The target is a DUF3052 domain-containing protein from the Parcubacteria group.

Target sequence: MNKSNLNNLLKKLYCKNQKEIFVFNAPREFLSVLWDIGKIVKVKRTVQGDERINFALVFVRTSKEVEKHAVILEKNSEKGAIVWFAYPKKSSKTYTSELSQEKGWESLNSIGYQIVSLISIDNDWTAMRFKKEQERQ

Starting minibinder: NKAEKKLARKAKIAVRKSKAAKFPAKKRKDVYVETFLIMSEILEAQGQTVNDLTEEEFQEMFDFALNQAILAYDTGNFDAEELESKYAELKALL

Here is the predicted structure of the unmutated complex.
């Protein structure tokens, strides 16, 4: 990804001055983007023990994967953390998904997360931002 | 093609010199193939081939890709059929 496109993506994600960011379950082709991001900010792919998450980007294709990461967020997320879930676009030629803008988010909703915005990452992935109900105000 | 063959050979040699050298044979094979695929994706996304890399740049990209491949193997986040098919292709290429 060229520098201009990378900078635009990071701005859309509100990735600016974080000491580190967490990126979970990224597909192989996104690792080239993580290679570039890693030159700017520390990227972690797993959370250890009681580490605190202040920024998460989670790639998901199934409601089970959403549930798995909702558990991680409930345990490790800081108040006010920036939380993105990326899912395949219907137009993706590479990926299929059970998820859509409206479907598959019940496990996040059940712990108080609601959608507040969305962006396009690339031709294959949409990212939705989630906030806990009390943080949306 | 020549660049793909060179990447496959250099990655195989690098795996033998890395922490992956002591993995069980099945894990080492899967990690090798996944490492190759990750490096291929990075190079393709940048419009480059392995010929465009200095030795230092190769080693940095390899170390990154190897760590991601080990994570994929350890968490089961890889396509076993894809890796098996690709391994056969790489053997035939080398």
């Amino acid at each position: 990804m060229n520098k201009s496109n990378l900078n635009n993506l990071l701005k859309k994600l509100y990735c600016k001055n974080q000491k580190e960011i967490f990126v979970f379950n990224a597909p192989r082709e996104f690792l080239s983007v993580l290679w570039d991001i890693g030159k700017i900010v520390k990227v972690k792919r797993t959370v250890q023990g009681d580490e605190r998450i202040n920024f998460a980007l989670v790639f998901v294709r199934t409601s089970k994967e959403v549930e798995k990461h909702a558990v991680i967020l409930e345990k490790n997320s800081e108040k006010g953390a920036i939380v993105w879930f990326a899912y395949p676009k219907k137009s993706s030629k590479t990926y299929t998904s059970e998820l859509s803008q409206e479907k598959g988010w019940e496990s996040l909703n059940s712990i108080g997360y609601q959608i507040v915005s969305l962006i396009s990452i690339d031709n294959d992935w949409t990212a939705m931002r989630f906030k806990k109900e009390q943080e949306r105000q | 093609n020549k660049a793909e063959k060179k990447l496959a050979r250099k990655a195989k040699i690098a795996v033998r010199k890395s922490k992956a050298a002591k993995f069980p044979a099945k894990k080492r094979k899967d990690v090798y193939v996944e490492t190759f695929l990750i490096m291929s994706e990075i190079l393709e996304a940048q419009g480059q081939t392995v010929n465009d890399l200095t030795e230092e740049e190769f080693q940095e990209m390899f170390d990154f890709a190897l760590n991601q491949a080990i994570l994929a193997y350890d968490t089961g986040n890889f396509d076993a059929e894809e890796l098996e098919s690709k391994y056969a292709e790489l053997k035939a290429l080398l």

Every structure and every effect on binding described here is computed by prediction, not measured.

Trial 1 is F64→D + L71→H, both in the binder's helix 3. F64 sits against the target's L31, L34 and W35, while L71 rests on the target's R45. The pair is predicted to worsen binding greatly, so the starting design remains the parent, the best design so far and the one each trial builds on. The variant has no reliable placement on the target. Burying a charged aspartate against two leucines and a tryptophan is probably costly, though the histidine may contribute too.

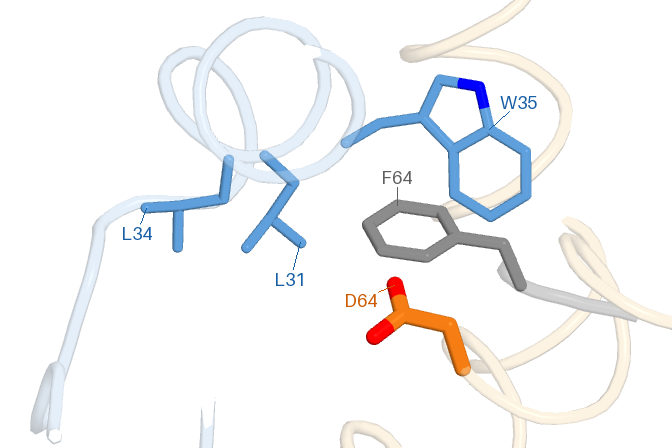
F64→D beside target residues L31, L34 and W35, with the old side chain in gray, the new one in orange and the target's residues in blue. Only one of the repeated predictions is pictured each time, with dashes for its possible hydrogen bonds; the description keeps to bonds found in a majority of the models.

Trial 2 is E41→Q + F64→A. Binder E41, in helix 2, touches the target's R28 and E29, and F64 covers the hydrophobic patch just described. In comparison to the parent, this binder shows a large loss of predicted affinity. Its binding mode is uncertain. Alanine is nonpolar but would leave most of the ring's space empty, a plausible cause that can't be separated from the lost charge at 41.

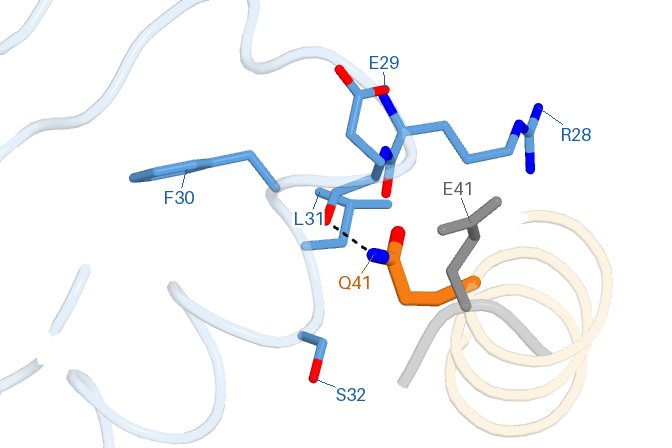
E41→Q with target residues R28, E29, F30, L31 and S32.

Trial 3 is F64→H alone, swapping the ring that meets target L31, L34 and W35 for another. Relative to the parent, it makes the modelled interaction much weaker. No dependable complex emerges, and here position 64 alone is responsible. Histidine is aromatic, but probably too small and polar for this patch.

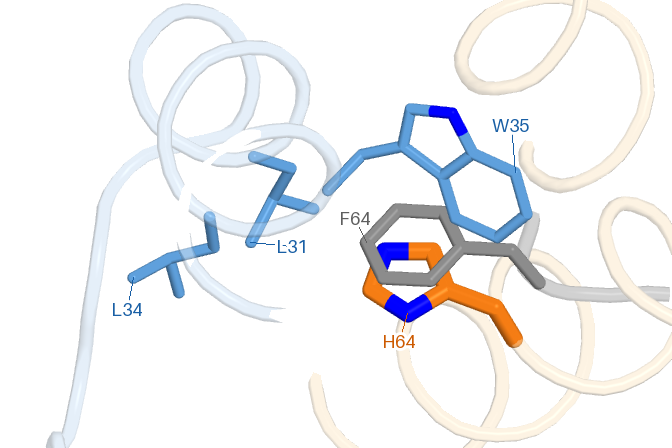
F64→H with target residues L31, L34 and W35.

Trial 4 is E41→N + Q68→P. E41 lies against target R28 and E29, while Q68, in helix 3, touches target L31 and hydrogen-bonds to R45. The variant's computed affinity falls sharply. Its contacts can't be assigned with confidence. Proline cannot make glutamine's hydrogen bond and tends to disrupt a helix, here one turn from F64, although shortening and neutralizing residue 41 could also matter.

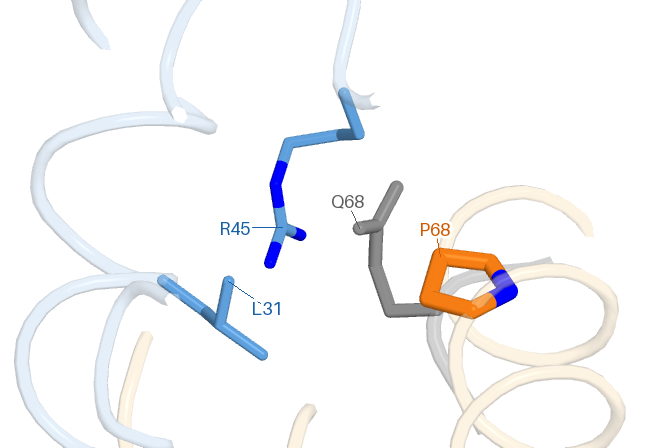
Q68→P with target residues L31 and R45, the variant overlaid on the parent's pose.

Trial 5 is E34→R + Q46→N, both in helix 2. E34 forms a salt bridge with target R28, and Q46 only grazes target W35 and D36. With these mutations, the predicted association seems to deteriorate badly. The binder finds no convincing position. A likely reason is that the charge reversal turns attraction to R28 into repulsion, but the asparagine's share is unknown.

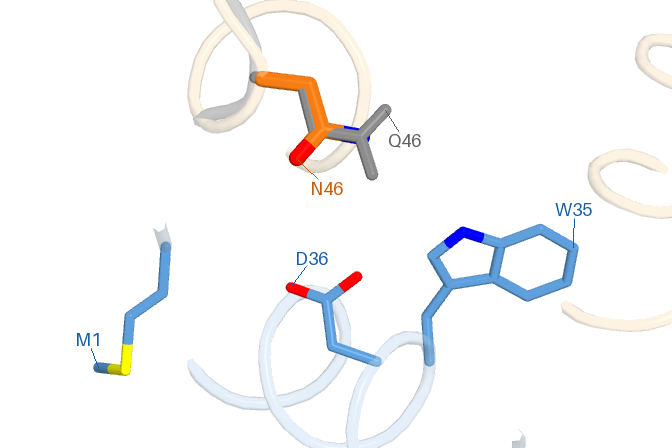
Q46→N with target residues M1, W35 and D36, the variant overlaid on the parent's pose.

For trial 6, consider Q46→I + L71→E, which replaces the glutamine skimming target W35 and D36 and the leucine lying on target R45. It is predicted to worsen binding considerably. I46 makes no lasting contact, and E71 still leans on R45 without forming a salt bridge. An opposite charge nearby doesn't guarantee an ion pair. Leucine may simply suit the arginine's nonpolar stem better, or isoleucine may be a poor match near D36.

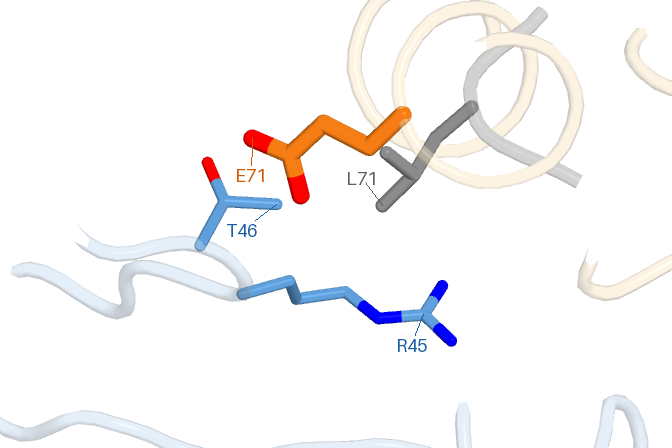
L71→E with target residues R45 and T46.

Trial 7 is E34→K + E82→L. E34 in helix 2 and E82 in helix 4 both form salt bridges with target R28. Compared with the parent, the double mutant shows a steep drop in expected affinity. There is no trustworthy pose to inspect, but removing both acids and adding a lysine presumably makes this part of the binder inhospitable to an arginine.

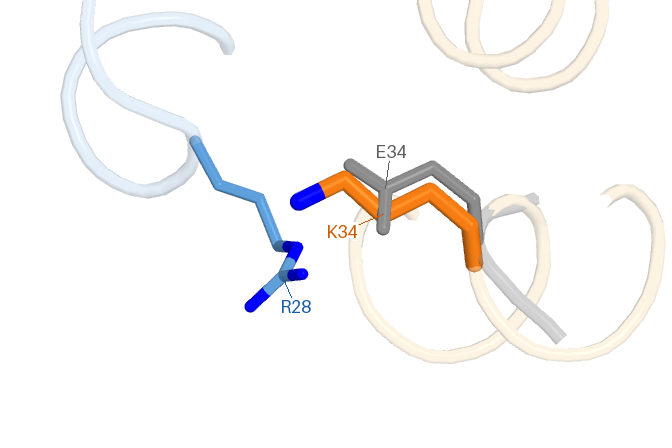
E34→K with target residue R28, the variant overlaid on the parent's pose.

Trial 8 is F64→N, again at the residue covering target L31, L34 and W35. Relative to the parent, it makes the predicted interaction far weaker. How this variant would dock is unclear. A short polar amide probably covers too little of the patch and finds few hydrogen-bond partners there.

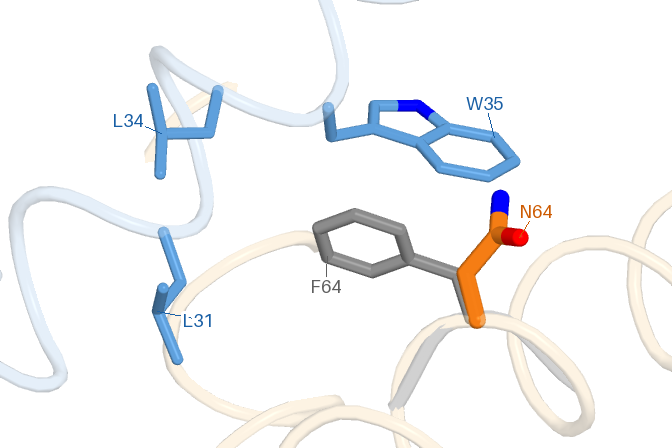
F64→N with target residues L31, L34 and W35, the variant overlaid on the parent's pose.

Trial 9 is E34→N + N77→W. E34 pairs with target R28, and N77, in a binder loop, just brushes target N25. The variant's modelled affinity decreases. N34 has no consistent contact, W77 settles against target R28 and L31, and binder E41 picks up a salt bridge to R28. These gains may fail to make up for the lost E34 bridge, or the tryptophan may carry a cost of its own.

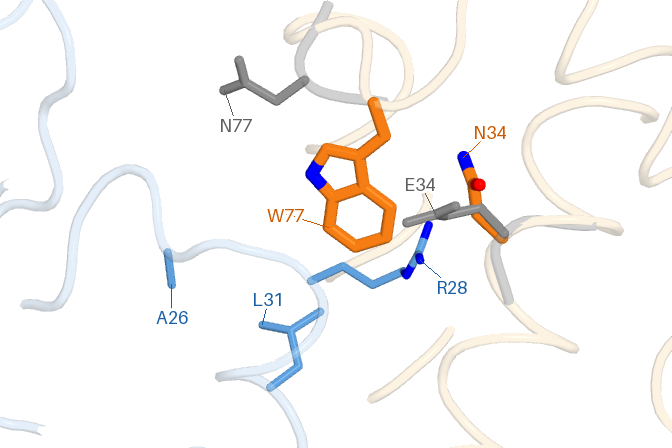
N77→W and E34→N with target residues A26, R28 and L31, the parent overlaid on the new pose.

Trial 10 is F64→I, putting a branched aliphatic side chain where the ring meets target L31, L34 and W35. With this mutation, the computed association seems to deteriorate severely. I64 touches L31 and W35 but not L34, and has a backbone hydrogen bond with target R45 as the whole pose shifts. Binder E41 gains a salt bridge to target R28, I42 reaches target L31, and Q46 hydrogen-bonds to the backbone of target S32. Meanwhile binder L37, I38 and E41 lose their contacts with target R28, L31 and E29, respectively. Hydrophobicity alone appears insufficient, and phenylalanine's reach and flat shape probably help seat the binder.

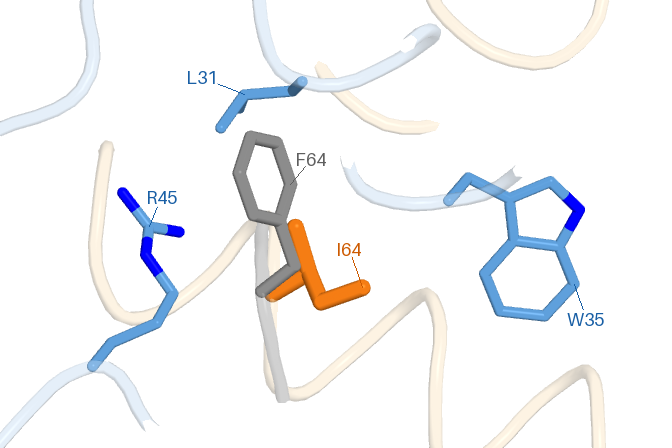
F64→I with target residues L31, W35 and R45, the parent overlaid on the new pose.

For trial 11, consider M61→E, at a helix 3 methionine that lies against target W35. It is expected to worsen binding a great deal. The prediction gives no firm arrangement of the two proteins. Methionine can mold itself to the indole ring, whereas a carboxylate there would likely have to shed water with little in return.

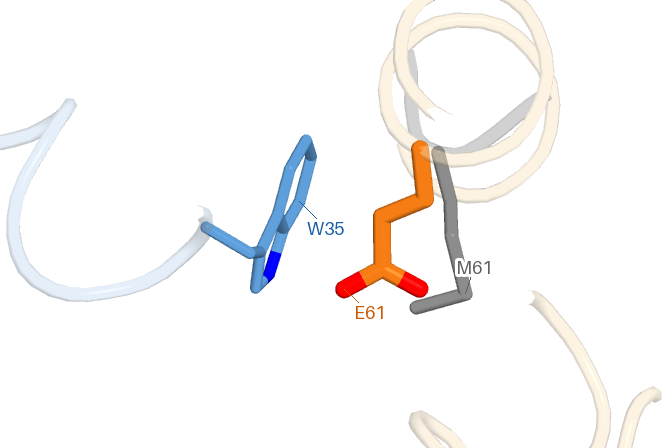
M61→E with target residue W35, the variant overlaid on the parent's pose.

Trial 12 is E41→R + A45→P, both in helix 2. E41 contacts target R28 and E29, and A45 has only glancing contact with target M1 and S32. In comparison to the parent, this binder shows a loss of predicted affinity. R41 puts a positive charge near R28, P45 has no stable contact, and binder L37 and I38 both come off R28. Charge repulsion and a proline-distorted helix are each plausible causes.

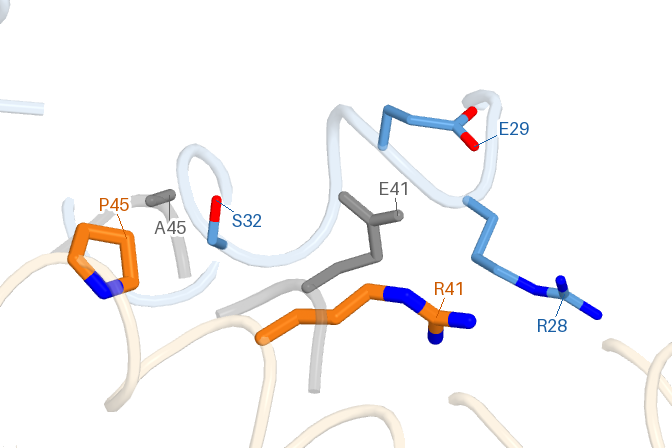
E41→R and A45→P with target residues R28, E29 and S32.

Trial 13 is I38→E, at a helix 2 residue nestled against target R28 and L31. Relative to the parent, it makes the computed interaction weaker. E38 touches the same residues and gains no salt bridge, so the contacts alone don't explain the drop. Possibly a charge is unwelcome so close to L31.

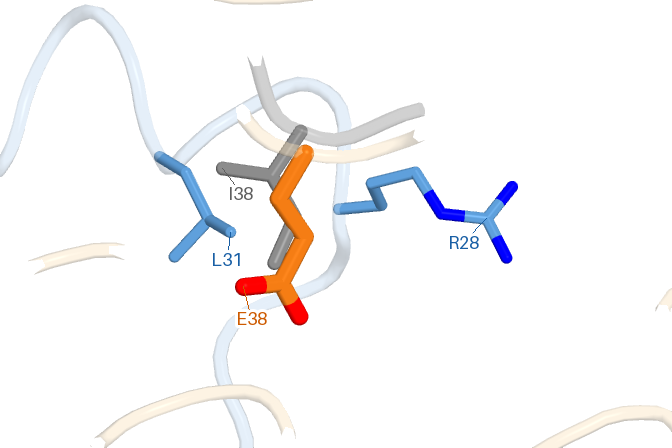
I38→E with target residues R28 and L31.

Trial 14 is D30→R + Q46→H, both in helix 2. D30 has no regular contact with the target, and Q46 sits at the fringe of target W35 and D36. The variant's predicted affinity increases, and it becomes the parent, with both mutations carried forward. H46 hydrogen-bonds to target D36, R30 remains unengaged, and binder E41 loses its contact with target E29. The new hydrogen bond is a tempting explanation, but R30 could act through overall charge or helix stability, and neither mutation is tested alone.

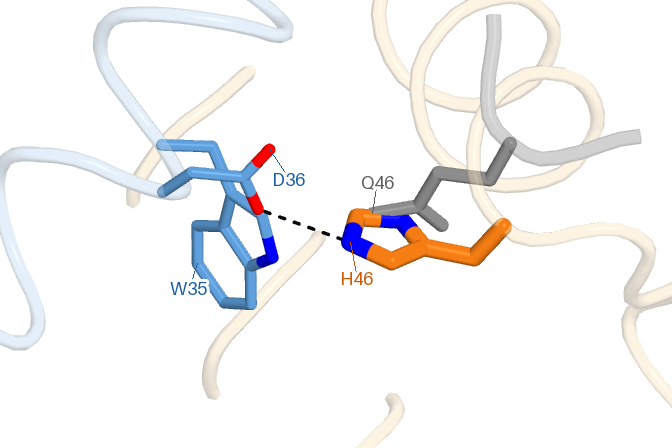
Q46→H with target residues W35 and D36.

Trial 15 is L71→W, enlarging the residue that rests on target R45. With this mutation, the modelled association seems to deteriorate greatly against the new parent. W71 lies against target N25 instead of R45, and binder E41 regains its contact with target E29. The indole is probably too bulky for leucine's spot, and its new contact appears to be a poor substitute.

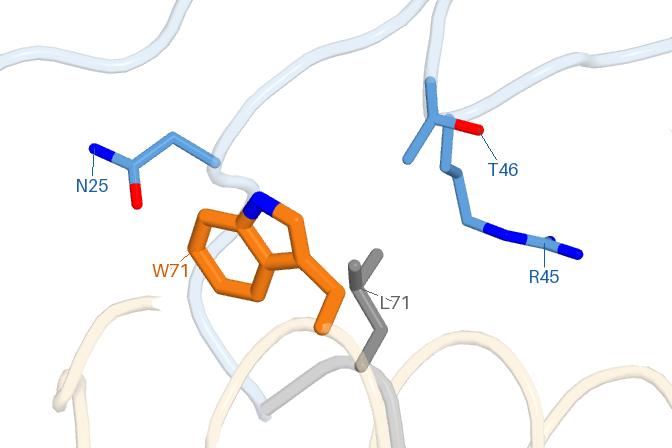
L71→W with target residues N25, R45 and T46.

For trial 16, consider I42→Y + E60→Y. In the parent, I42 in helix 2 touches target S32 and W35, while E60 in helix 3 lies along W35 and forms a salt bridge with target K39. The pair is predicted to worsen binding drastically. No reliable binding mode is found. Two large rings may crowd W35, and tyrosine can't replace the charge that pairs with K39, but their separate effects are unknown.

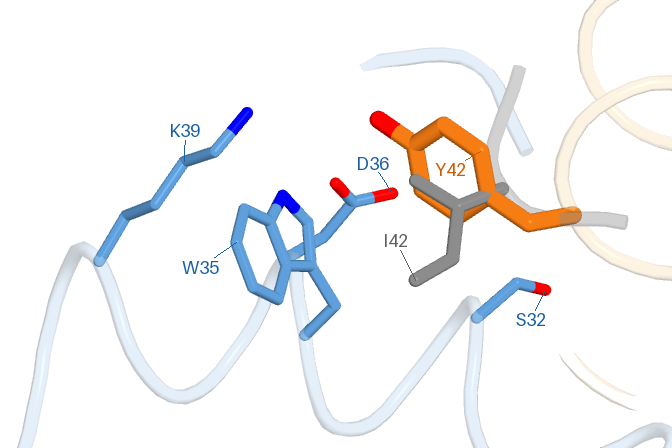
I42→Y with target residues S32, W35, D36 and K39.

Trial 17 is Q68→E, at the glutamine that touches target L31 and hydrogen-bonds to target R45. In comparison to the parent, this binder shows a gain in predicted affinity, and the mutation is carried forward. E68 keeps the L31 contact and now both lies against R45 and forms a salt bridge with it. Glutamate has nearly the same shape as glutamine, so it likely adds charge attraction without disturbing the fit.

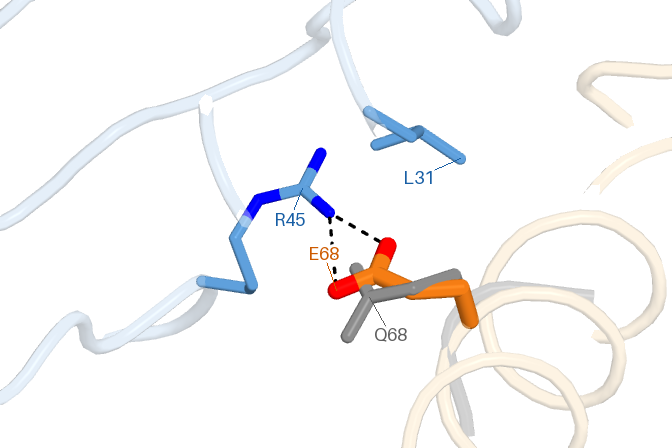
Q68→E with target residues L31 and R45.

Trial 18 is N1→G + L94→Q, at the two ends of the binder, neither of which consistently touches the target. Relative to the parent, the pair makes the predicted interaction neither clearly stronger nor weaker, and it is not kept. The new residues don't engage the target either, which probably explains the result. Elsewhere, binder E41 comes against target R28 and close to the like-charged E29, with no evident net effect.

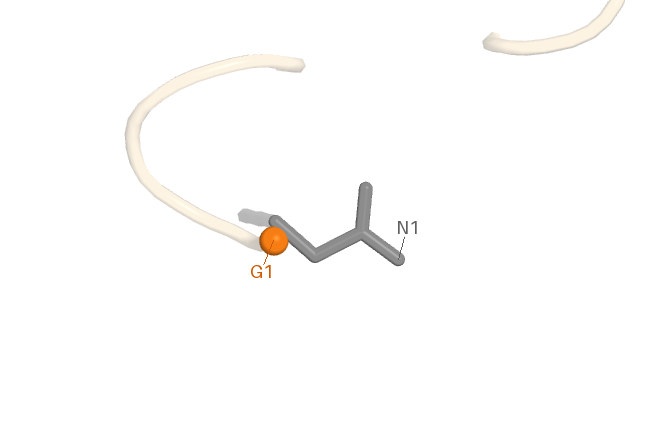
N1→G, with no target residue near enough to draw.

Trial 19 is L93→M, at a helix 4 residue with no persistent target contact. The variant's computed affinity is about maintained, and the parent stays as it is. M93 makes no lasting contact either, so a swap between similar nonpolar side chains probably changes little that the target can sense.

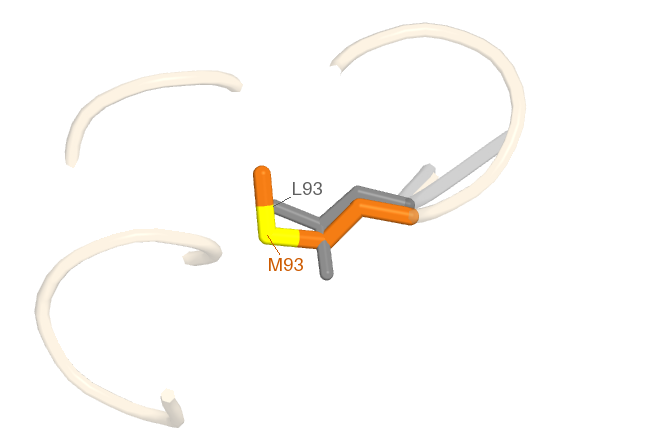
L93→M, with no target residue near enough to draw.

The best design overall is the one from trial 17, carrying D30→R + Q46→H + Q68→E. It is predicted to bind far better than the starting design, and its interface is modelled with confidence.

Final sequence: NKAEKKLARKAKIAVRKSKAAKFPAKKRKRVYVETFLIMSEILEAHGQTVNDLTEEEFQEMFDFALNEAILAYDTGNFDAEELESKYAELKALL

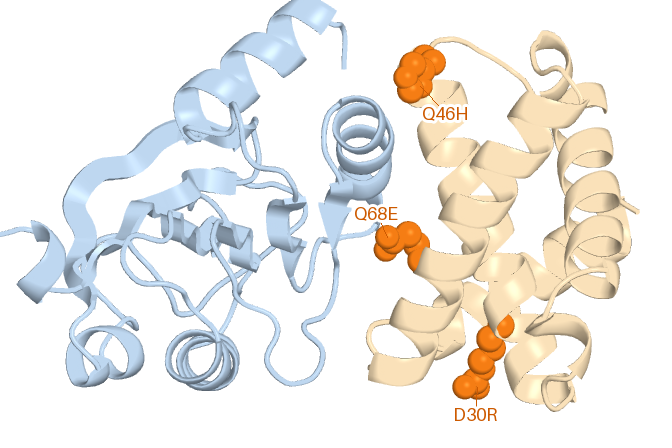
The whole final complex, with the target in pale blue, the binder in pale orange and the side chains that differ from the start as orange spheres.

Against this target, the predictions favor a closely fitted hydrophobic center supplied by binder helices 2 and 3. The clearest requirement is phenylalanine at binder position 64, over the target's L31, L34 and W35, since histidine, asparagine and even isoleucine each bring a large predicted loss on their own. Around it, the nonpolar I38 and M61 are each preferred to glutamate, and I42 helps cover target W35.

Around that center, the predictions favor matching the target's charges. Binder E34 and E82 pair with target R28, with L37 alongside, and binder E60 pairs with target K39, though those acids are only ever changed together with another residue. Target R45 is best served by glutamate at 68 and leucine at 71. A hydrogen-bonding histidine at 46 suits target D36, with the caveat that its gain comes together with R30.

The things to avoid are small, polar or charged replacements in the hydrophobic center and tryptophan at 71. The double mutants also argue, less directly, against positive charges at 34 or 41 near target R28, bulky rings at 42 and 60, and prolines in the interface helices. The changes tried at the binder's ends make little predicted difference.